# Fitting a nanobody to a helical face of a DUF7662 domain

The site on the DUF7662 domain-containing protein from Anaerotignum posed a mixed chemical problem. Its largely helical surface set aromatic and aliphatic side chains among charged and polar ones, so a binder had to cover greasy groups without stranding their neighbours away from water.

Target sequence: MKKYLPLYEFLCASQKESIRFTFLEIENILESRLPQSAYIYREWWANGGHVQADAWLNAGYQVETVDLVTHCVVFSKCSKS

Starting nanobody (VHH): QVQLQESGGGLVQAGGSLRLSCAASGNSSSLRVMGWYRQAPGKEREFVAAILRNGFTDYADSVKGRFTISRDNAKNTVYLQMNSLKPEDTAVYYCASYLRKYWGQGTQVTVSS

Each step applied script-chosen replacements to the working design, meaning the best binder so far. All structures were modelled, and the effects on binding were estimates that no experiment had tested. Numbering is sequential along each chain, with no antibody scheme, and residues belong to the binder unless marked as the target's.

## CDR2 and the patch around target F10

Step 1 was L52K/F56Y. In CDR2, L52 lay against target F10 and I29, while F56 touched target F10, F21, E25, N28 and I29. Predicted binding with L52K/F56Y worsened sharply, and the starting design stayed. The variant could not be placed reliably on the target. A charge and a hydroxyl may both have been unwelcome on this hydrophobic patch.

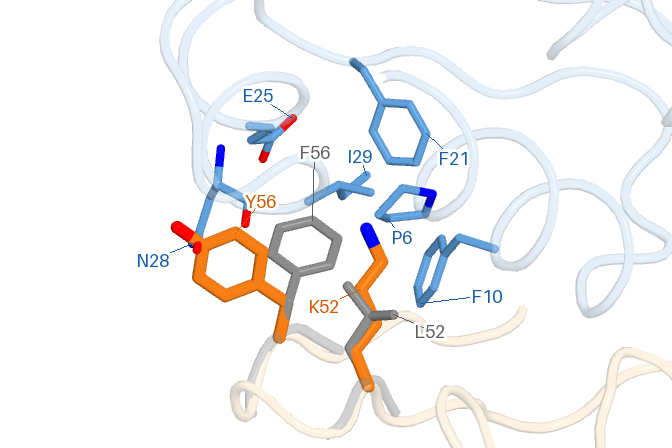
L52K/F56Y laid onto the earlier pose, with old side chains in gray, new ones in orange and target residues, including F10, F21 and I29, in blue. Only one of the repeated predictions is pictured each time, with dashes for its possible hydrogen bonds; a bond that most other predictions lack is treated as absent in the text.

Step 2, I51V/F56R, replaced the same ring along with I51, which only grazed target F10. For binding to the target, the pair was predicted to be highly detrimental, and it was dropped. No dependable complex emerged, plausibly because a flexible, charged arginine was a poor substitute for a phenyl ring.

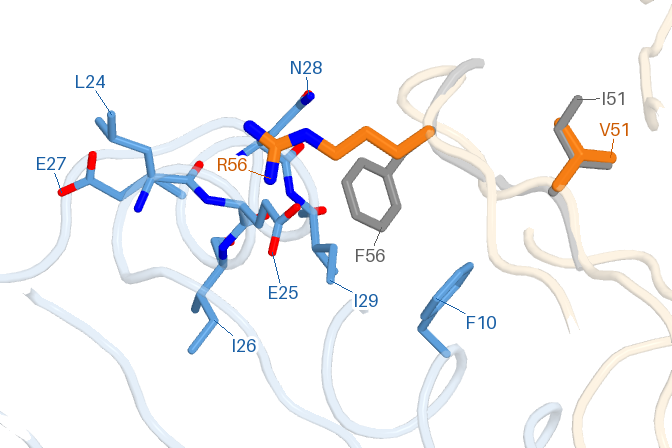
I51V/F56R superimposed on the earlier pose, near target F10, E25, N28 and I29.

Step 3, L52A/T57A, shortened the leucine on target F10 and I29 and a threonine that brushed target F10. It made predicted binding stronger and became the working design. A52 touched only target F10, and A57 remained marginal. R53 gained a salt bridge to target E31, while N54 lost its hydrogen bond to that glutamate and settled against target N28. Less bulk may have let the loop seat better.

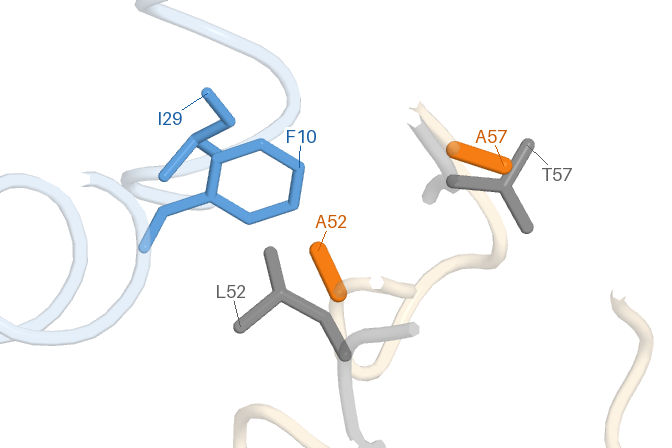
L52A/T57A beside target F10 and I29.

Step 4, A50P/F56W, altered two residues resting on target F10, of which F56 also reached target F21, E25 and I29. The change seemed to hurt modelled binding badly and was discarded. W56 kept those partners and P50 added target A13 and S14, but framework F47 lost target A13. Crowding or backbone strain from proline was possible, though the contacts did little to explain so large a loss.

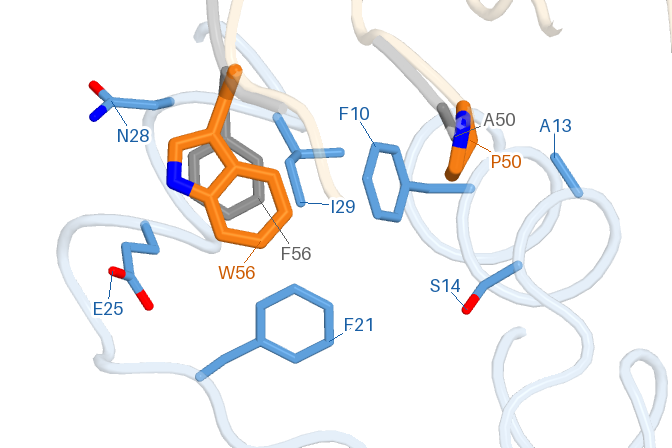
A50P/F56W with target F10, A13, S14, F21 and I29.

## CDR3, CDR2 and the target helices

Step 5 was S30L/L99N. S30 in CDR1 had no stable partner, whereas L99 in CDR3 lay on target Y8, E9 and C12. Computed binding with S30L/L99N improved, and both replacements were carried forward. Neither new residue held a steady contact, but Y98 now met target Y8 and E9, and N54 gained a hydrogen bond to target N28 in place of packing. Removing the leucine may have freed that surface for the tyrosine, although neither replacement was tested alone.

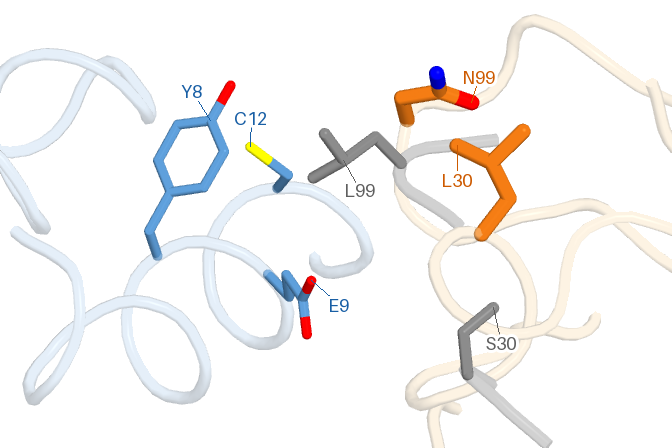
S30L/L99N, shown with target Y8, E9 and C12.

Step 6, F56H, replaced the ring that spanned target F10, F21, E25, N28 and I29. For binding to the target, F56H was predicted to be about neutral, and the working design kept phenylalanine. H56 retained target F10, E25 and I29, A52 reached target I29, and N54 lost a hydrogen bond to target N28. A compact, flat ring apparently did much the same job even when more polar.

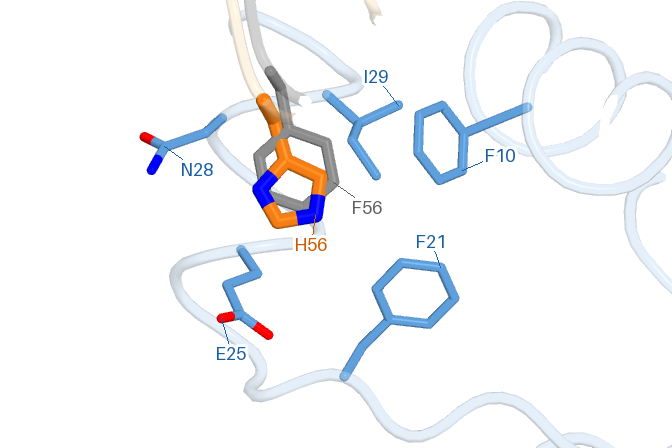
F56H among target F10, F21, E25, N28 and I29.

Step 7 was A52W/R100W. A52 touched target F10, while R100 in CDR3 hydrogen-bonded to the target's C12 backbone and Q15. The pair made predicted binding far weaker and was not kept. The model found no trustworthy arrangement, perhaps because tryptophan overfilled position 52, failed to replace the arginine's bonds, or both.

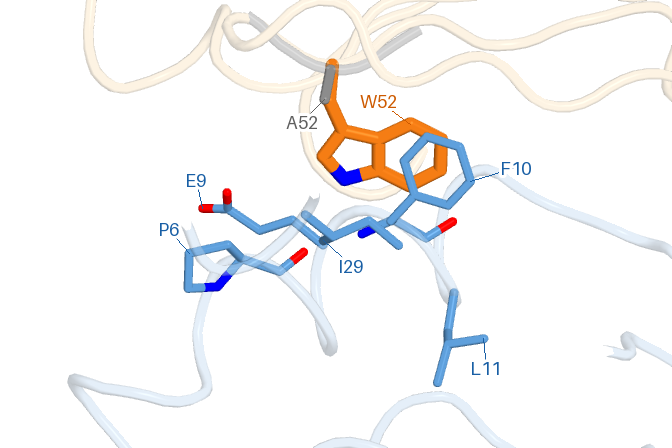
A52W overlaid on the earlier pose, near target P6, E9, F10 and I29.

Step 8, I51D/Y59D, changed the isoleucine at the fringe of target F10 and a CDR2 tyrosine whose backbone bonded to target K16. The change seemed to hurt computed binding greatly and was dropped. Both contacts survived, but F56 left target N28, N54 lost a hydrogen bond to it, and framework K64 came near the like charge of target K16. The aspartates may also have unsettled the nanobody's own packing.

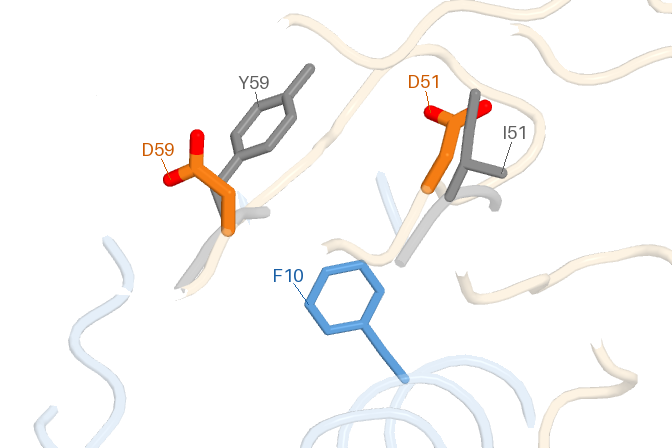
I51D/Y59D with target F10.

Step 9, L30G/A52F, replaced a leucine with no lasting contact and the alanine on target F10. Predicted binding with L30G/A52F worsened greatly, leaving the working design unchanged. F52 spread across target P6, F10, I29 and E31, while N54 stopped packing against target E31 and F56 against target N28. The large ring probably displaced its neighbours, though glycine could also have loosened CDR1.

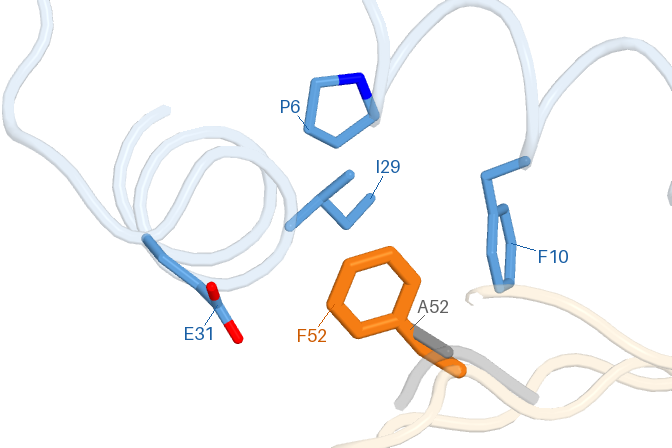
A52F against target P6, F10, I29 and E31.

Step 10, F56R/R100T, exchanged the ring on the target F10 patch and the arginine bonded to target C12 and Q15. For binding, this was computed to be severely detrimental, and it was set aside. As with the earlier arginine at 56, no reliable placement was found, so the cause remained uncertain.

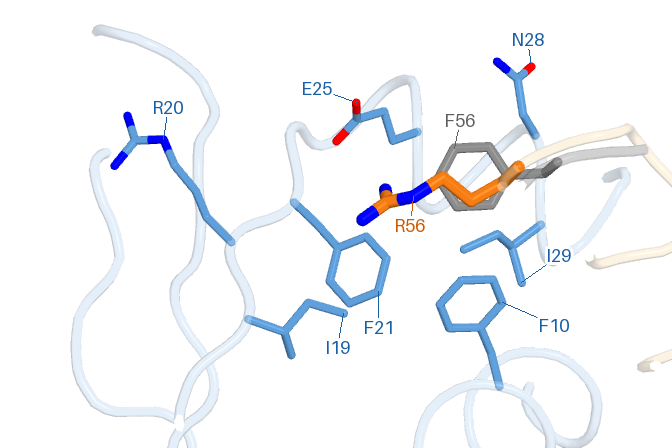
F56R near target F10, F21, E25 and I29.

Step 11 was Y98L. The tyrosine lay along target Y8, E9 and C12 and shared a backbone hydrogen bond with target A13. Y98L made modelled binding weaker, so tyrosine stayed. Leucine merely skimmed target E9 and lacked the backbone bond, suggesting that the broad ring helped hold CDR3 against the helix.

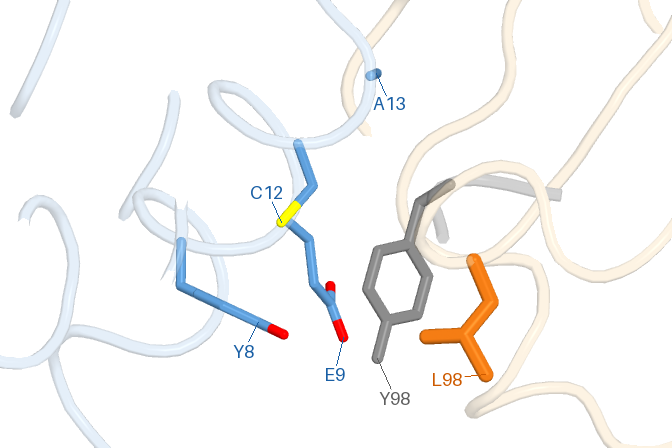
Y98L beside target Y8, E9, C12 and A13.

## CDR1, CDR2 and the surface from target E9 to E31

Step 12, F56N, changed only the ring lying across target F10, F21, E25, N28 and I29. The change seemed to hurt predicted binding severely and was rejected. N56 reached only target I29, and Y98 lost target Y8. Since polar histidine had been tolerated, the missing ring surface was a likelier cause than polarity alone.

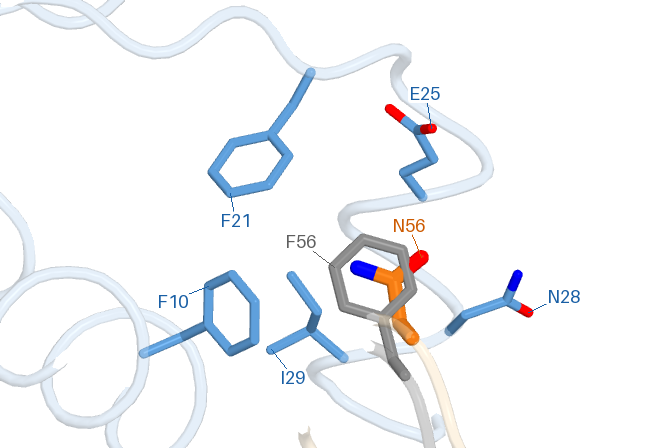
F56N with target F10, F21, E25, N28 and I29.

Step 13, V33Q/F56I, replaced that ring together with a CDR1 valine resting on target E9 and F10. Expected binding with V33Q/F56I worsened steeply, and neither replacement was kept. The complex could not be modelled with confidence. Branched isoleucine may have fitted poorly where a flat ring had been, or glutamine may have been too long and polar beside target F10.

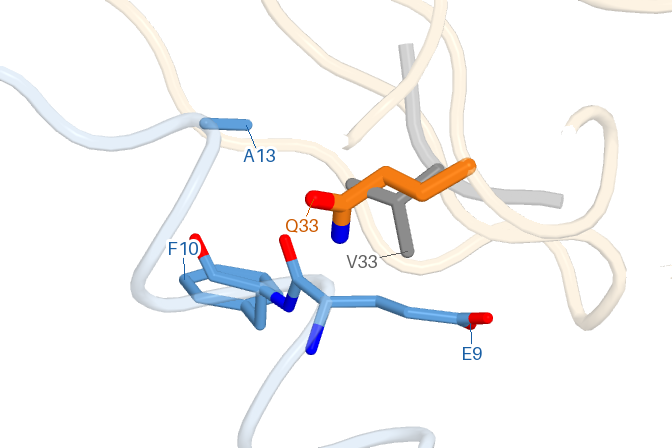
V33Q near target E9, F10 and A13.

Step 14, F56T/A57V, changed the ring and the adjacent alanine, which scarcely met target F10. For binding to the target, the pair was predicted to be strongly detrimental and was discarded. V57 stayed peripheral, and T56, like asparagine, touched only target I29, again suggesting too little cover for the patch.

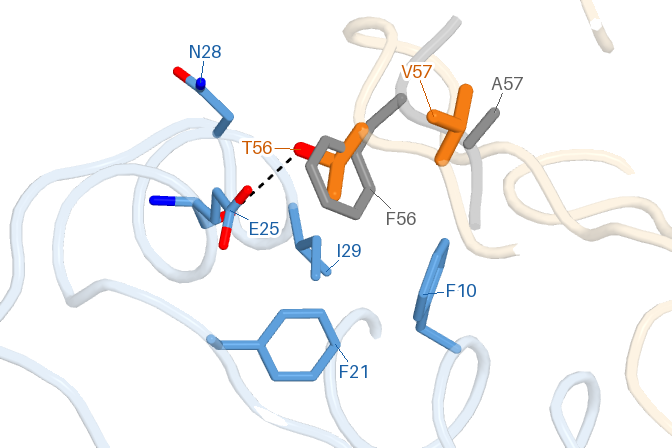
F56T/A57V beside target F10, F21, E25, N28 and I29.

Step 15 was R53T. Despite its earlier salt bridge, R53 had no steady target contact in the working design. R53T made computed binding stronger and was carried forward. Threonine had no steady partner either, but neighbouring N54 regained its hydrogen bond to target E31. The benefit was probably indirect, through the shape of the loop.

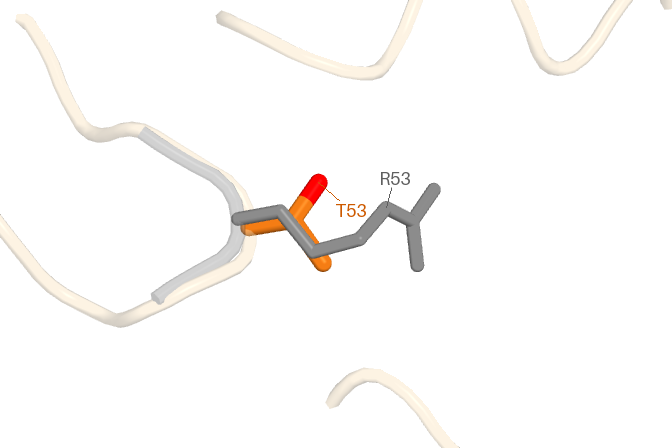
R53T, with no target residue near enough to be drawn.

Step 16, A52L, put the original leucine in place of the alanine on target F10. The change seemed to hurt modelled binding, so alanine remained. L52 added target I29, but across the interface Y98 came off target Y8, E9 and C12. Bulk at 52 may have shifted how the whole binder sat, consistent with the pairs that had put larger residues there.

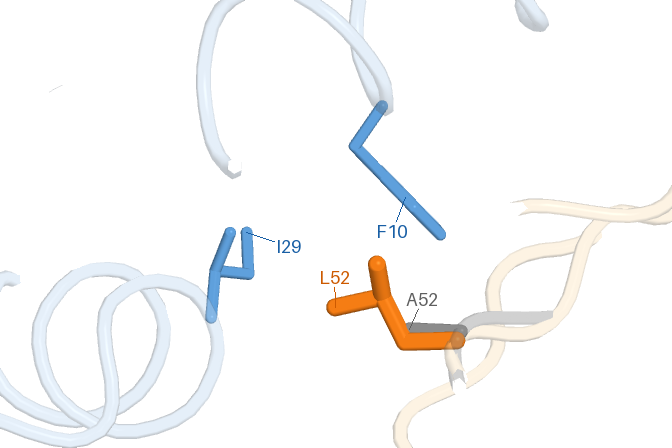
A52L against target F10 and I29.

Step 17, F56Y, added a hydroxyl to the ring contacting target F10, F21, E25, N28 and I29. Predicted binding with F56Y worsened, and phenylalanine stayed. Tyrosine kept the same partners, so the contacts offered no explanation. One possibility was the cost of burying a hydroxyl without a hydrogen-bond partner.

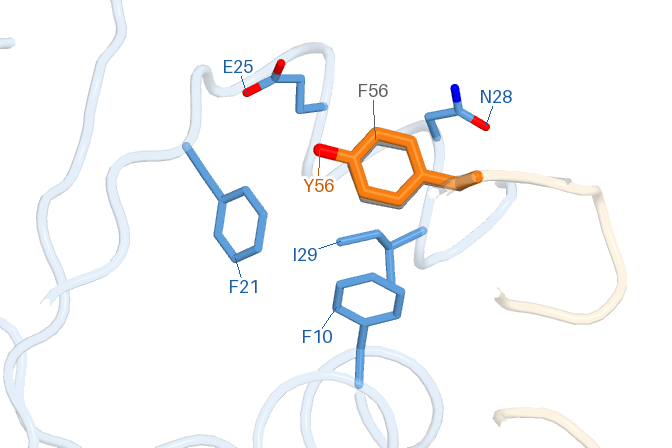
F56Y among target F10, F21, E25, N28 and I29.

## The helix end at target C12 to K16

Step 18 was Y59E/Y98L. The backbone of Y59 bonded to target K16, while Y98 covered target Y8, E9 and C12 and bonded to the target's A13 backbone. For binding, the pair was computed to be very detrimental and was dropped. E59 only grazed target K16 and L98 only grazed target E9, although D61 gained a salt bridge to target K16. That bridge apparently could not offset the lost backbone bonds and ring packing.

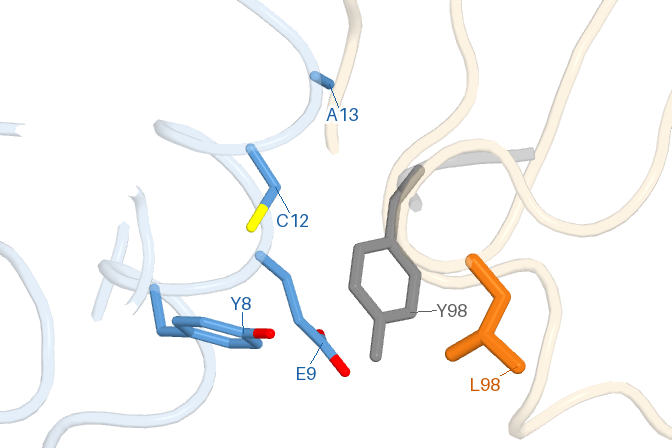
Y98L with target Y8, E9, C12 and A13.

Step 19, R100Y, replaced the arginine that bonded to the target's C12 backbone and leaned on target Q15. It made predicted binding far weaker, and arginine stayed. Y100 touched and hydrogen-bonded to target Q15, but the bond to target C12 vanished, as did the packing of Y98 on the helix. The arginine probably helped position CDR3 by engaging a backbone carbonyl near the helix end.

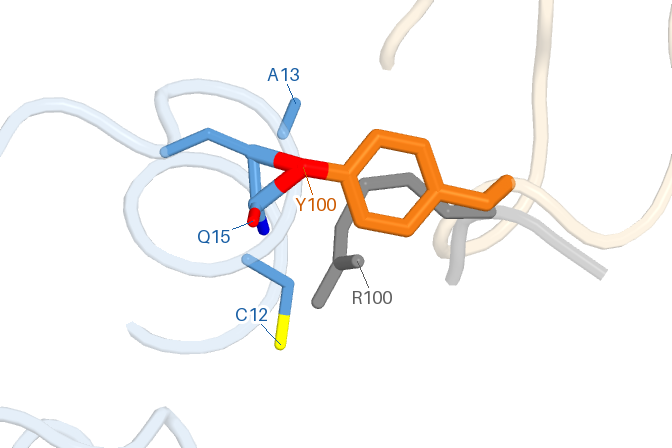
R100Y beside target C12, A13 and Q15.

## The whole interface

The best design carried S30L/L52A/R53T/T57A/L99N. It was predicted to bind far better than the start, and its interface was modelled with confidence.

Final sequence: QVQLQESGGGLVQAGGSLRLSCAASGNSSLLRVMGWYRQAPGKEREFVAAIATNGFADYADSVKGRFTISRDNAKNTVYLQMNSLKPEDTAVYYCASYNRKYWGQGTQVTVSS

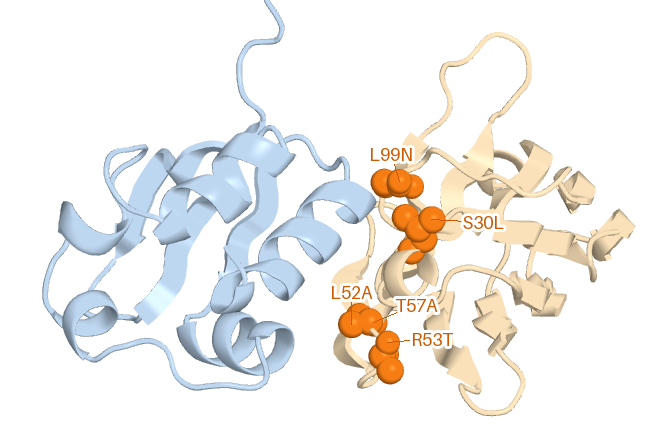
The final complex, with the target in pale blue, the binder in pale orange and side chains that differ from the start as orange spheres.

The predictions favored a compact aromatic ring at binder position 56, over target F10 and I29. Phenylalanine and histidine did about equally well, tyrosine worse and asparagine far worse. Tryptophan, arginine, isoleucine and threonine appeared only in pairs, all of which fared badly. Small side chains at V33, A50 and A52 completed the cover of target F10, with alanine preferred to leucine at 52. In CDR3, the models favored tyrosine at 98 along the helix and arginine at 100 reaching the target's C12 backbone.

Around this core, R32 paired with target E9, D58 and the Y59 backbone held target K16, and framework Y37 and F47 met target A13, though none of these was tested alone. N54 bonded to target N28 and E31, with threonine preferred to arginine beside it at 53. The predictions argued against bulk at 52, a missing or enlarged ring at 56, and replacements that gained local contacts while pulling Y98 off the helix.